Interviewer: What is the target, and where does the binder sit?

Designer: It is a protease inhibitor I9 family protein from a Chloroflexota bacterium, possibly a single domain of it. The binder, a nanobody, is modelled against several strands and their neighbouring loops.

Interviewer: The target sequence is: MEILDELRVRLEKNPSATVNLIVRTQDDPRNHAAHLESRGITIRHTYSLISGIAIQAAASDALALAREPWVISMEEDKVVHTL

The starting nanobody is: QVQLVESGGGLVQAGDSLRLSCAASGRTSSIRLMAWFRQAPGKEREFVAAIYLRYGDTYYADSVRGRFTISKDNAKNTVNLRMNSLKSEDTAIYYCAALEGIPDSISDLNRGEYYWGQGTQVTVSS

A model of the two together, with the target as the first chain:
């Protein structure tokens, strides 16, 4: 699982903070929607092109998600989704 | 705010290889994807290849898969298209394109609000 050290540290430092992330998945991201919803994680958008899901979650929930075998990478979603 | 300059076009024989380059300048930090399109005489501009810059994932039109390779040079803010086994039907103006958003799917690659280069001519003679 790939994550920039700066982002990982920020998530660990602020576990209750709400963060917007793009999570890339091993397979079709739609296969994981139920799992994300069961954790109370908001799904903002899905991308078949990059096999990714834009989520909104508590930082602690994102860190727990990073341990899932189907999670390839996490990056901060800094740009508003347009188009 | 983003300028794209293509180079490397020319006249070649069928079966030859050619390498196109695209240099990006301006506000490039917001660019998520770079692509090549082409337009043959009397045809609509068509998608050729794209690269998602952060992770290097590549996408190809079926007509070029296995013959063309898109790649990036992180040090130079450039994207390249290596074209092998060229055919006469590859004759076209080739355009570099850049996109700030993330397309939902491969079919959406044709519909983005791209920044466009001026194009470079590739002519493949038999």
């Amino acid at each position: 699982m790939e994550i920039l050290d700066e982002l990982r540290v920020r998530l660990e430092k602020n576990p209750s903070a709400t963060v917007n992330l793009i999570v890339r998945t091993q397979d079709d991201p739609r296969n994981h929607a139920a799992h994300l919803e069961s954790r109370g994680i908001t799904i903002r958008h899905t991308y078949s092109l990059i096999s990714g899901i834009a989520i909104q979650a508590a930082a602690s929930d994102a860190l727990a998600l990073a341990r899932e075998p189907w999670v390839i990478s996490m990056e901060e979603d800094k740009v508003v989704h347009t188009l | 705010q983003v300028q794209l300059v293509e180079s490397g076009g020319g006249l070649v024989q069928a079966g030859d290889s050619l390498r196109l380059s695209c240099a990006a300048s301006g506000r490039t930090s917001s660019i998520r994807l770079m692509a090549w399109f082409r337009q043959a005489p009397g045809k609509e501009r068509e998608f050729v290849a794209a690269i998602y810059l952060r992770y290097g994932d590549t996408y190809y039109a079926d007509s070029v898969r296995g013959r063309f390779t898109i790649s990036k040079d992180n040090a130079k803010n450039t994207v390249n298209l290596r074209m092998n086994s060229l055919k006469s039907e590859d004759t076209a103006i080739y355009y570099c394109a850049a996109l700030e958003g993330i397309p939902d799917s491969i079919s959406d690659l044709n519909r983005g609000e791209y920044y466009w280069g001026q194009g470079t001519q590739v002519t493949v003679s038999s």

Numbering runs sequentially along each chain, without an antibody scheme. How do the two meet?

Designer: All structures and binding changes here are computed rather than measured, with each outcome reflecting how a model rates that variant's interface. The binder's CDR3 lies along target residues H45 to I50, where its D104 pairs backbone to backbone with target S48 and L49. CDR2 also touches that stretch and reaches target R24, S73 and E75. Each design is built on and compared with the best so far, which we call the template.

Interviewer: What happens with the binder substitutions Y55W and I102Y?

Designer: They are predicted to weaken binding. In the template, Y55 hydrogen bonds to target S73 and E75, and I102 rests against target Y47 and I50. The larger replacements may fit poorly, but this design cannot be placed reliably, so its contacts are unknown.

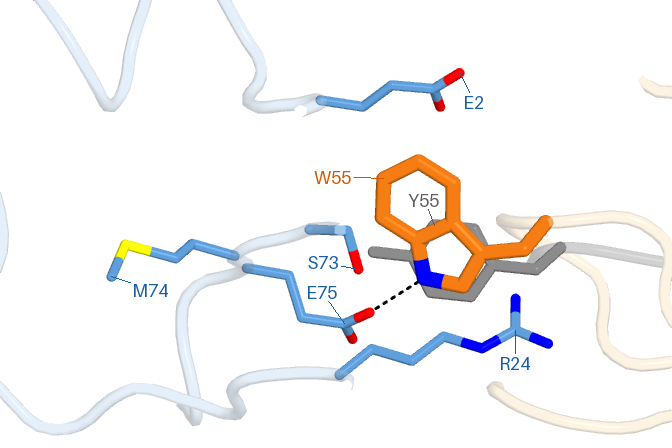
Binder Y55W near target R24, S73 and E75, with the old side chain gray, the new one orange and target residues blue. In every panel, a dashed line is a polar contact in that particular model; the discussion ignores those that don't recur across predictions.

Interviewer: How about S30W, Y59W and S105G?

Designer: This design is predicted to be beneficial and becomes the template. Binder W30 reaches target K78, where serine had no steady contact. W59 gives up a hydrogen bond to the backbone of target L49 but covers both L49 and I50, while binder position 105 stays peripheral. Binder R32 also engages target E76 and D77, although R54 and Y55 lose polar links to target E75. The broader rings may outweigh those losses.

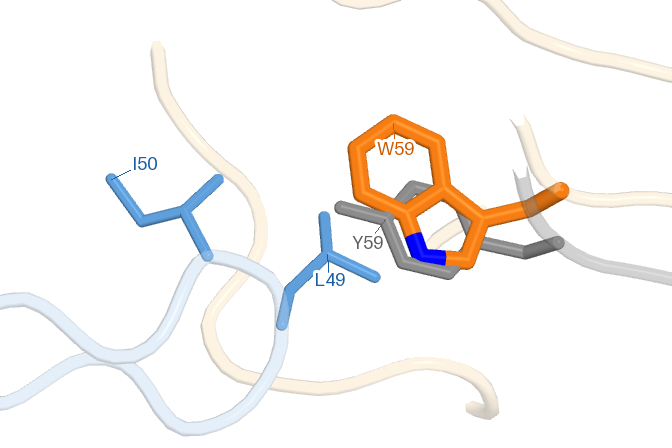
Binder Y59W beside target L49 and I50.

Interviewer: And L33F with P103Y?

Designer: The pair is predicted to be strongly deleterious. Binder P103 sits against target L49, which binder L33 only grazes, and no dependable arrangement emerges once they change. Proline restricts the backbone, so removing it may unsettle CDR3.

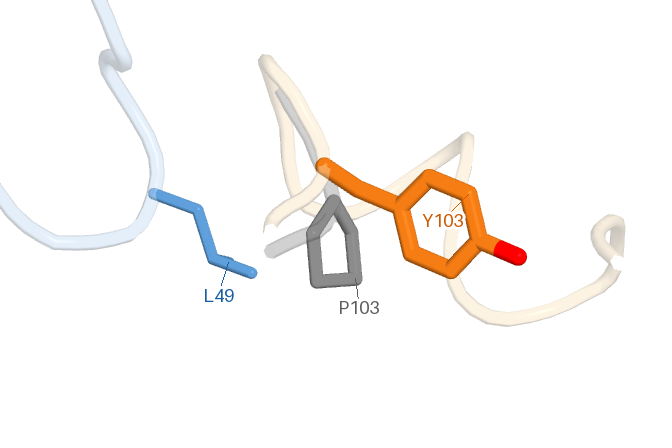
Binder P103Y beside target L49.

Interviewer: What do Y52F and G105M do?

Designer: They are predicted to weaken binding. Without its hydroxyl, binder residue 52 loses a hydrogen bond to target E75, and it now only brushes target I50. M105 adds little contact, and the salt bridge from binder R32 to target D77 disappears.

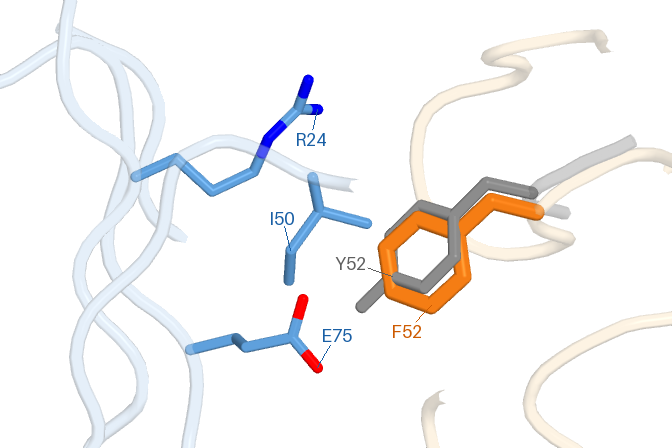
Binder Y52F among target R24, I50 and E75.

Interviewer: What about Y55F, W59F and I102V?

Designer: That combination is predicted to be deleterious. F55 keeps its packing but cannot hydrogen bond to target S73, and F59 holds target L49 while losing I50. V102 retains isoleucine's partners. Thinner coverage of the hydrophobic patch is one possible cause.

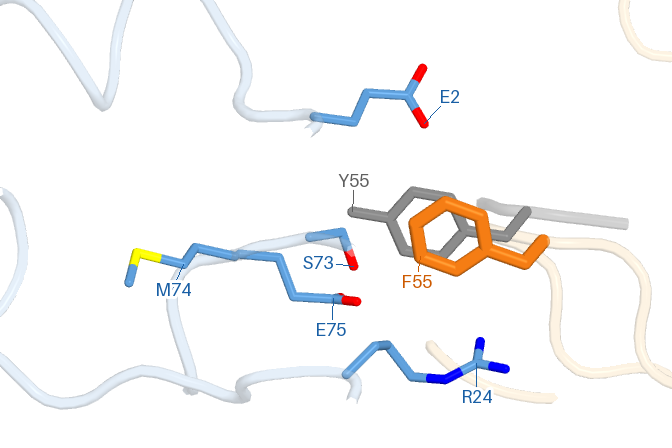
Binder Y55F near target E2, R24 and S73.

Interviewer: How do Y52T and G105E fare?

Designer: They are predicted to be neutral, so the template stays. T52 loses tyrosine's contacts with target I50 and E75, and E105 remains at the margin. New packing elsewhere may compensate: binder W30, E100 and I106 meet target D77, K78 and L49, respectively.

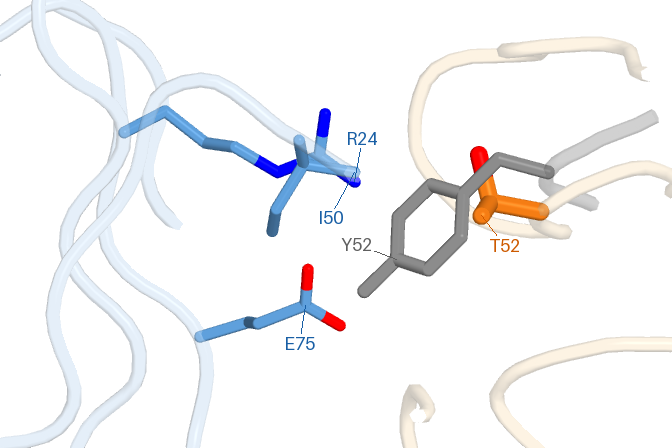
Binder Y52T among target R24, I50 and E75.

Interviewer: And W59L together with D104W?

Designer: A large loss of binding is predicted. The template's W59 covers target L49 and I50, while its D104 hydrogen bonds to target H45 and pairs with the loop backbone. Tryptophan may be too bulky there, though the new complex is too uncertain to show it.

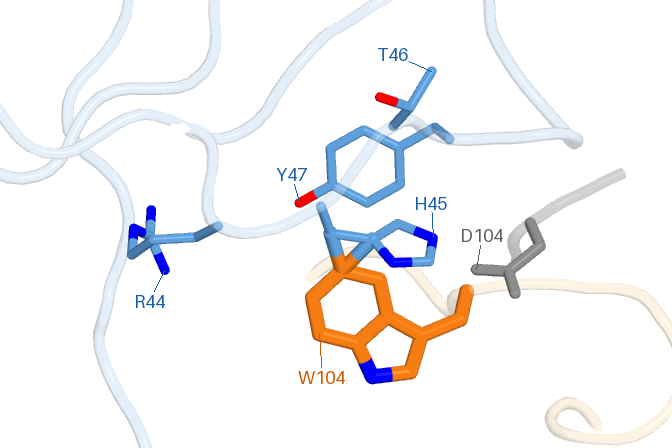
Binder D104W beside target H45, T46 and Y47.

Interviewer: What comes of R32K and I102F?

Designer: They are predicted to strengthen binding greatly, and both enter the template. K32 keeps the hydrogen bond to the backbone of target E76 and moves its salt bridge from target D77 to E75. F102 contacts target I22 as well as Y47 and I50, and binder W30 and Y52 gain packing. Plausibly the shorter cation suits the acidic strand and the ring fills the hydrophobic patch, but neither can be credited alone.

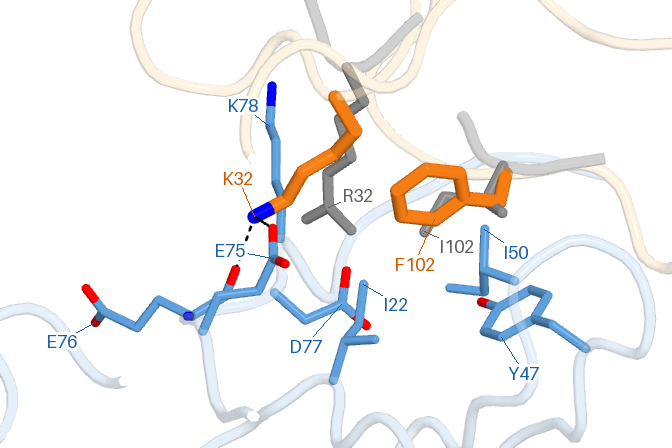
Binder R32K and I102F with target I22, Y47, I50, E75, E76 and D77.

Interviewer: What about Y55E and D104Y?

Designer: These are predicted to be severely deleterious, leaving no trustworthy placement. Binder Y55 had lain against target E2, R24 and S73, and a glutamate there might be repelled by nearby acids. A large ring at binder position 104 could also disturb the backbone pairing.

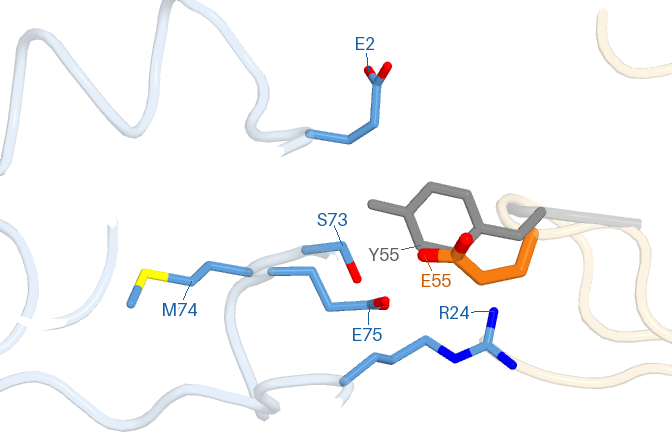
Binder Y55E, laid onto the earlier design's pose, near target E2, R24, S73 and E75.

Interviewer: And Y55H with I106Y?

Designer: The pair is predicted to strengthen binding and is carried forward. H55 hydrogen bonds to target S73, where the template's tyrosine only packed, and binder R54 gains a salt bridge to target E2. Y106, like isoleucine, hardly reaches target L49. The contacts point toward CDR2, although the substitutions are not separated.

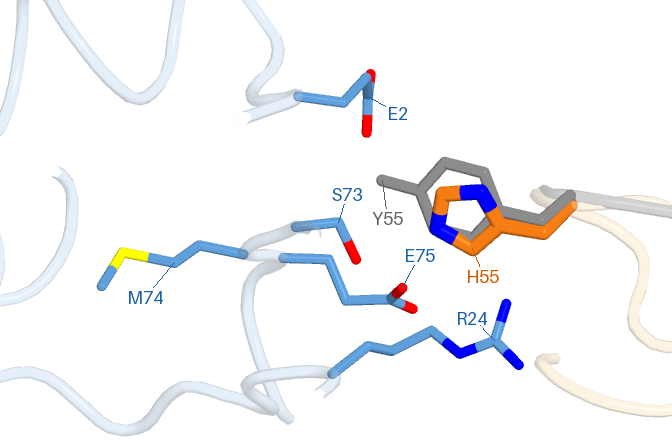
Binder Y55H near target E2, R24 and S73.

Interviewer: How do E100W, D104N and G105N compare?

Designer: They are predicted to be deleterious. W100 trades a salt bridge with target K78 for packing against target V80. N104 preserves the backbone pairing but loses target H45, and N105 stays marginal. Removing the two acids may cost useful polar contacts.

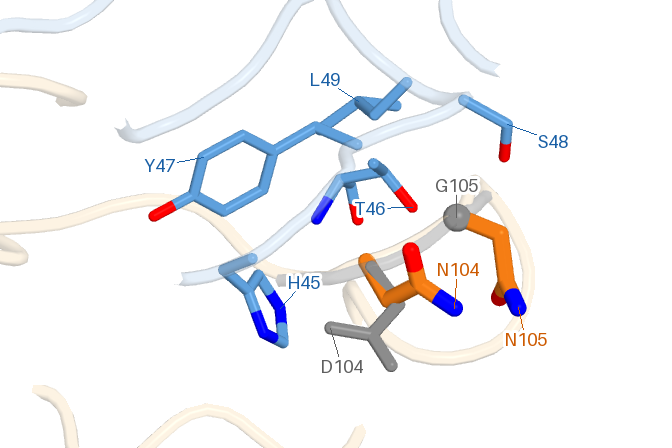
Binder D104N and G105N along target H45, S48 and L49.

Interviewer: What happens with R27S, Y52R and E100D?

Designer: Binding is predicted to weaken sharply, with no reliable complex to inspect. Binder R27 had no steady partner, but Y52 lay against target R24, I50 and E75, so arginine could bring like charges together. The shorter D100 might also struggle to reach target K78.

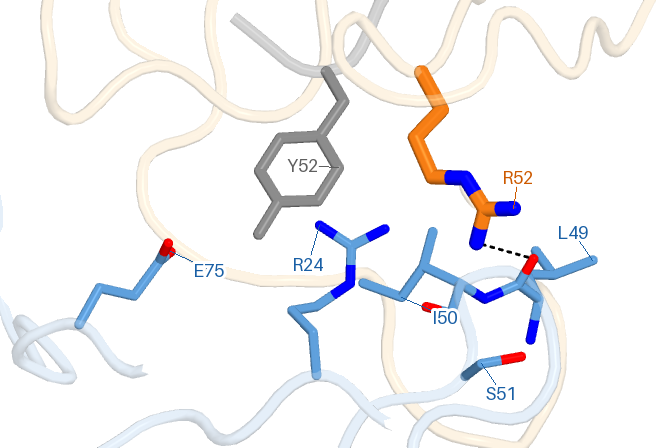
Binder Y52R among target R24, I50 and E75.

Interviewer: And F102L with D104G?

Designer: This design is predicted to weaken binding. L102 keeps target Y47 and I50 but exchanges I22 for L49. G104 still makes the backbone hydrogen bonds, yet has no side chain for target H45. Either change could account for the decline.

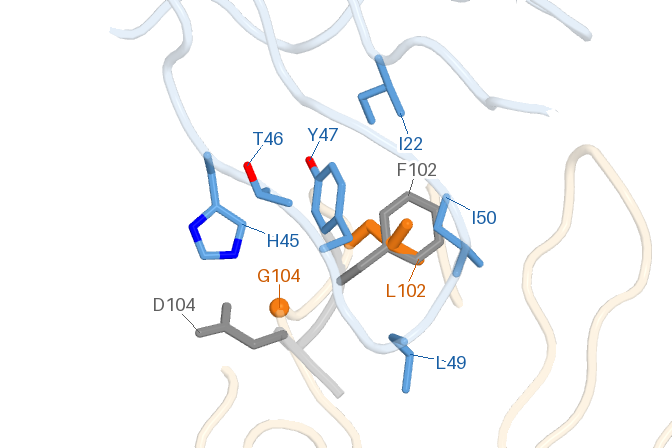
Binder D104G and F102L with target I22, H45, Y47, L49 and I50.

Interviewer: What about W59Y and F102I, which restore two starting residues?

Designer: They are predicted to be strongly deleterious. Y59 regains its hydrogen bond to the backbone of target L49 but loses I50. I102 touches the same target residues as phenylalanine, including I22, while binder Y52 and R54 lose some packing. Larger rings may fit more snugly, but the contacts only partly explain so large a drop.

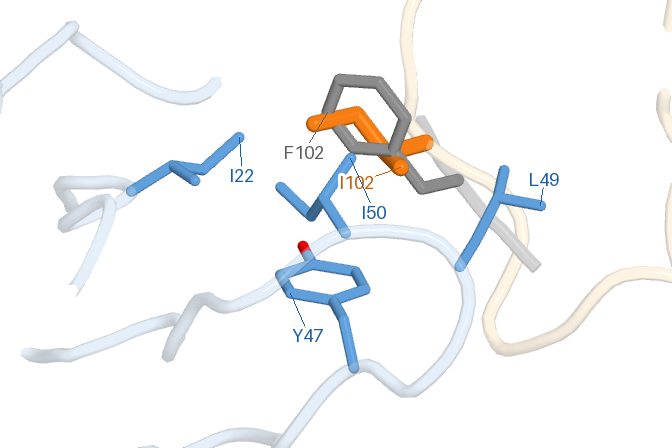
Binder F102I against target I22, Y47 and I50.

Interviewer: How do K32R, Y52F and F102V fare?

Designer: Predicted binding falls steeply. The template's K32 and Y52 both bond to target E75, and its F102 covers the hydrophobic patch. Disturbing both regions may be too much, though the new contacts cannot be resolved.

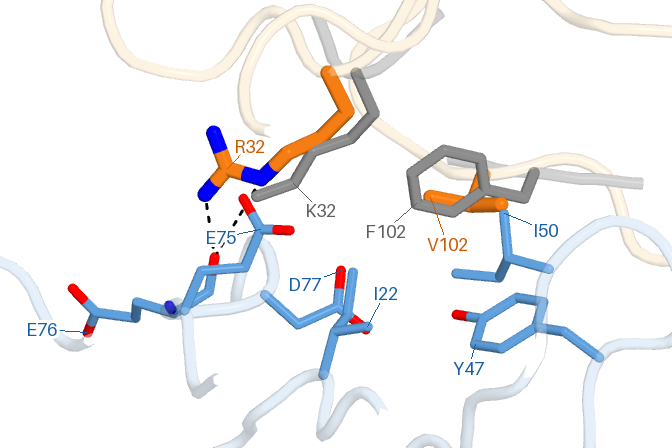
Binder F102V and K32R with target I22, Y47, I50, E75 and E76.

Interviewer: And Y52W with P103E?

Designer: These are predicted to be highly deleterious, and the binder finds no convincing position. Tryptophan may crowd tyrosine's space among target R24, I50 and E75, while glutamate puts a charge where proline met the nonpolar target L49.

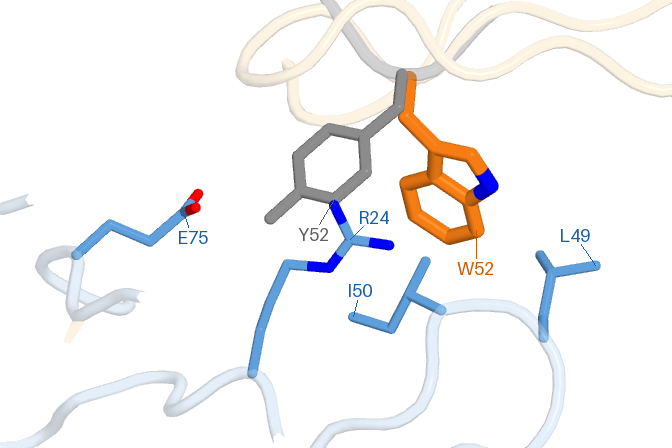
Binder Y52W, laid onto the earlier design's pose, among target R24, I50 and E75.

Interviewer: What do K32Y and P103I do?

Designer: They are predicted to weaken binding greatly. Tyrosine cannot reproduce lysine's salt bridge to target E75. Isoleucine could suit target L49 but lacks proline's rigidity. Both explanations are inferences, since the modelled arrangement is unreliable.

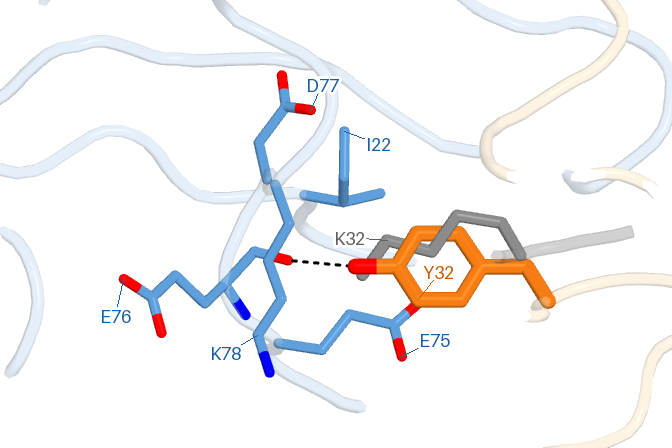
Binder K32Y near target E75, E76 and D77.

Interviewer: How about W30Y and G105M?

Designer: The pair is predicted to be deleterious. Binder W30 spans target E76, D77 and K78, whereas the smaller Y30 keeps only K78. M105 merely skims target S48 and L49, as glycine does, so the visible loss is at position 30.

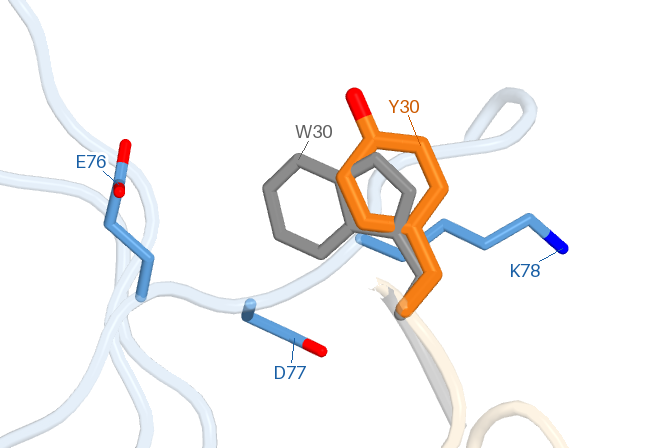
Binder W30Y beside target E76, D77 and K78.

Interviewer: And G105I with L109W?

Designer: Weaker binding is predicted. W109 leans on target L49 just as leucine does, and I105 scarcely meets target S48. The contacts do not explain this result.

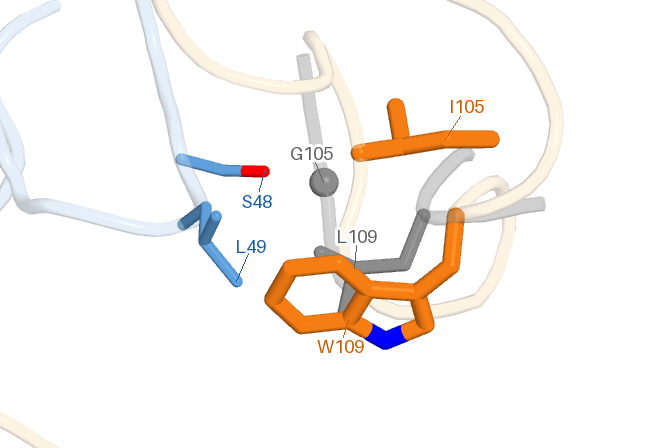
Binder L109W and G105I beside target S48 and L49.

Interviewer: Which design comes out best overall?

Designer: The template carrying S30W, R32K, Y55H, Y59W, I102F, S105G and I106Y. It is predicted to bind far better than the start, with a confidently modelled interface.

Its sequence is: QVQLVESGGGLVQAGDSLRLSCAASGRTSWIKLMAWFRQAPGKEREFVAAIYLRHGDTWYADSVRGRFTISKDNAKNTVNLRMNSLKSEDTAIYYCAALEGFPDGYSDLNRGEYYWGQGTQVTVSS

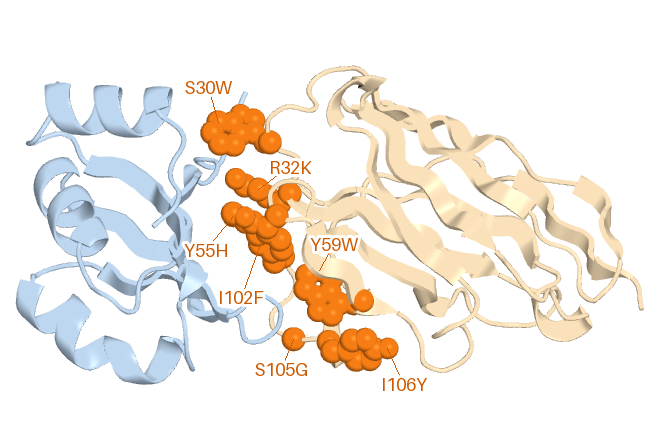
The whole final complex, with the target pale blue, the binder pale orange and side chains that differ from the start as orange spheres.

Interviewer: So what does this target want from a binder?

Designer: The predictions favor broad hydrophobic cover over target I22, Y47, L49 and I50, supplied by binder W59 and F102 with P103 and L109 alongside. Next to them, binder D104 pairs with the backbone of target S48 and L49 and hydrogen bonds to target H45.

On the polar side, they favor matched charges: binder K32 and R54 at target E75, binder R54 also at target E2, binder D57 at target R24, and binder E100 at target K78. Binder Y52 and H55 offer hydrogen bonds to target E75 and S73, and the wide ring of binder W30 covers target E76 to K78.

They disfavor smaller side chains at binder positions 30, 59 and 102, replacing P103 or D104, and tryptophan or arginine at 52, although threonine there is tolerated in one pairing. Bulk at binder position 105 brings no evident gain. Because every design changes several residues at once, these preferences are firmest as combinations.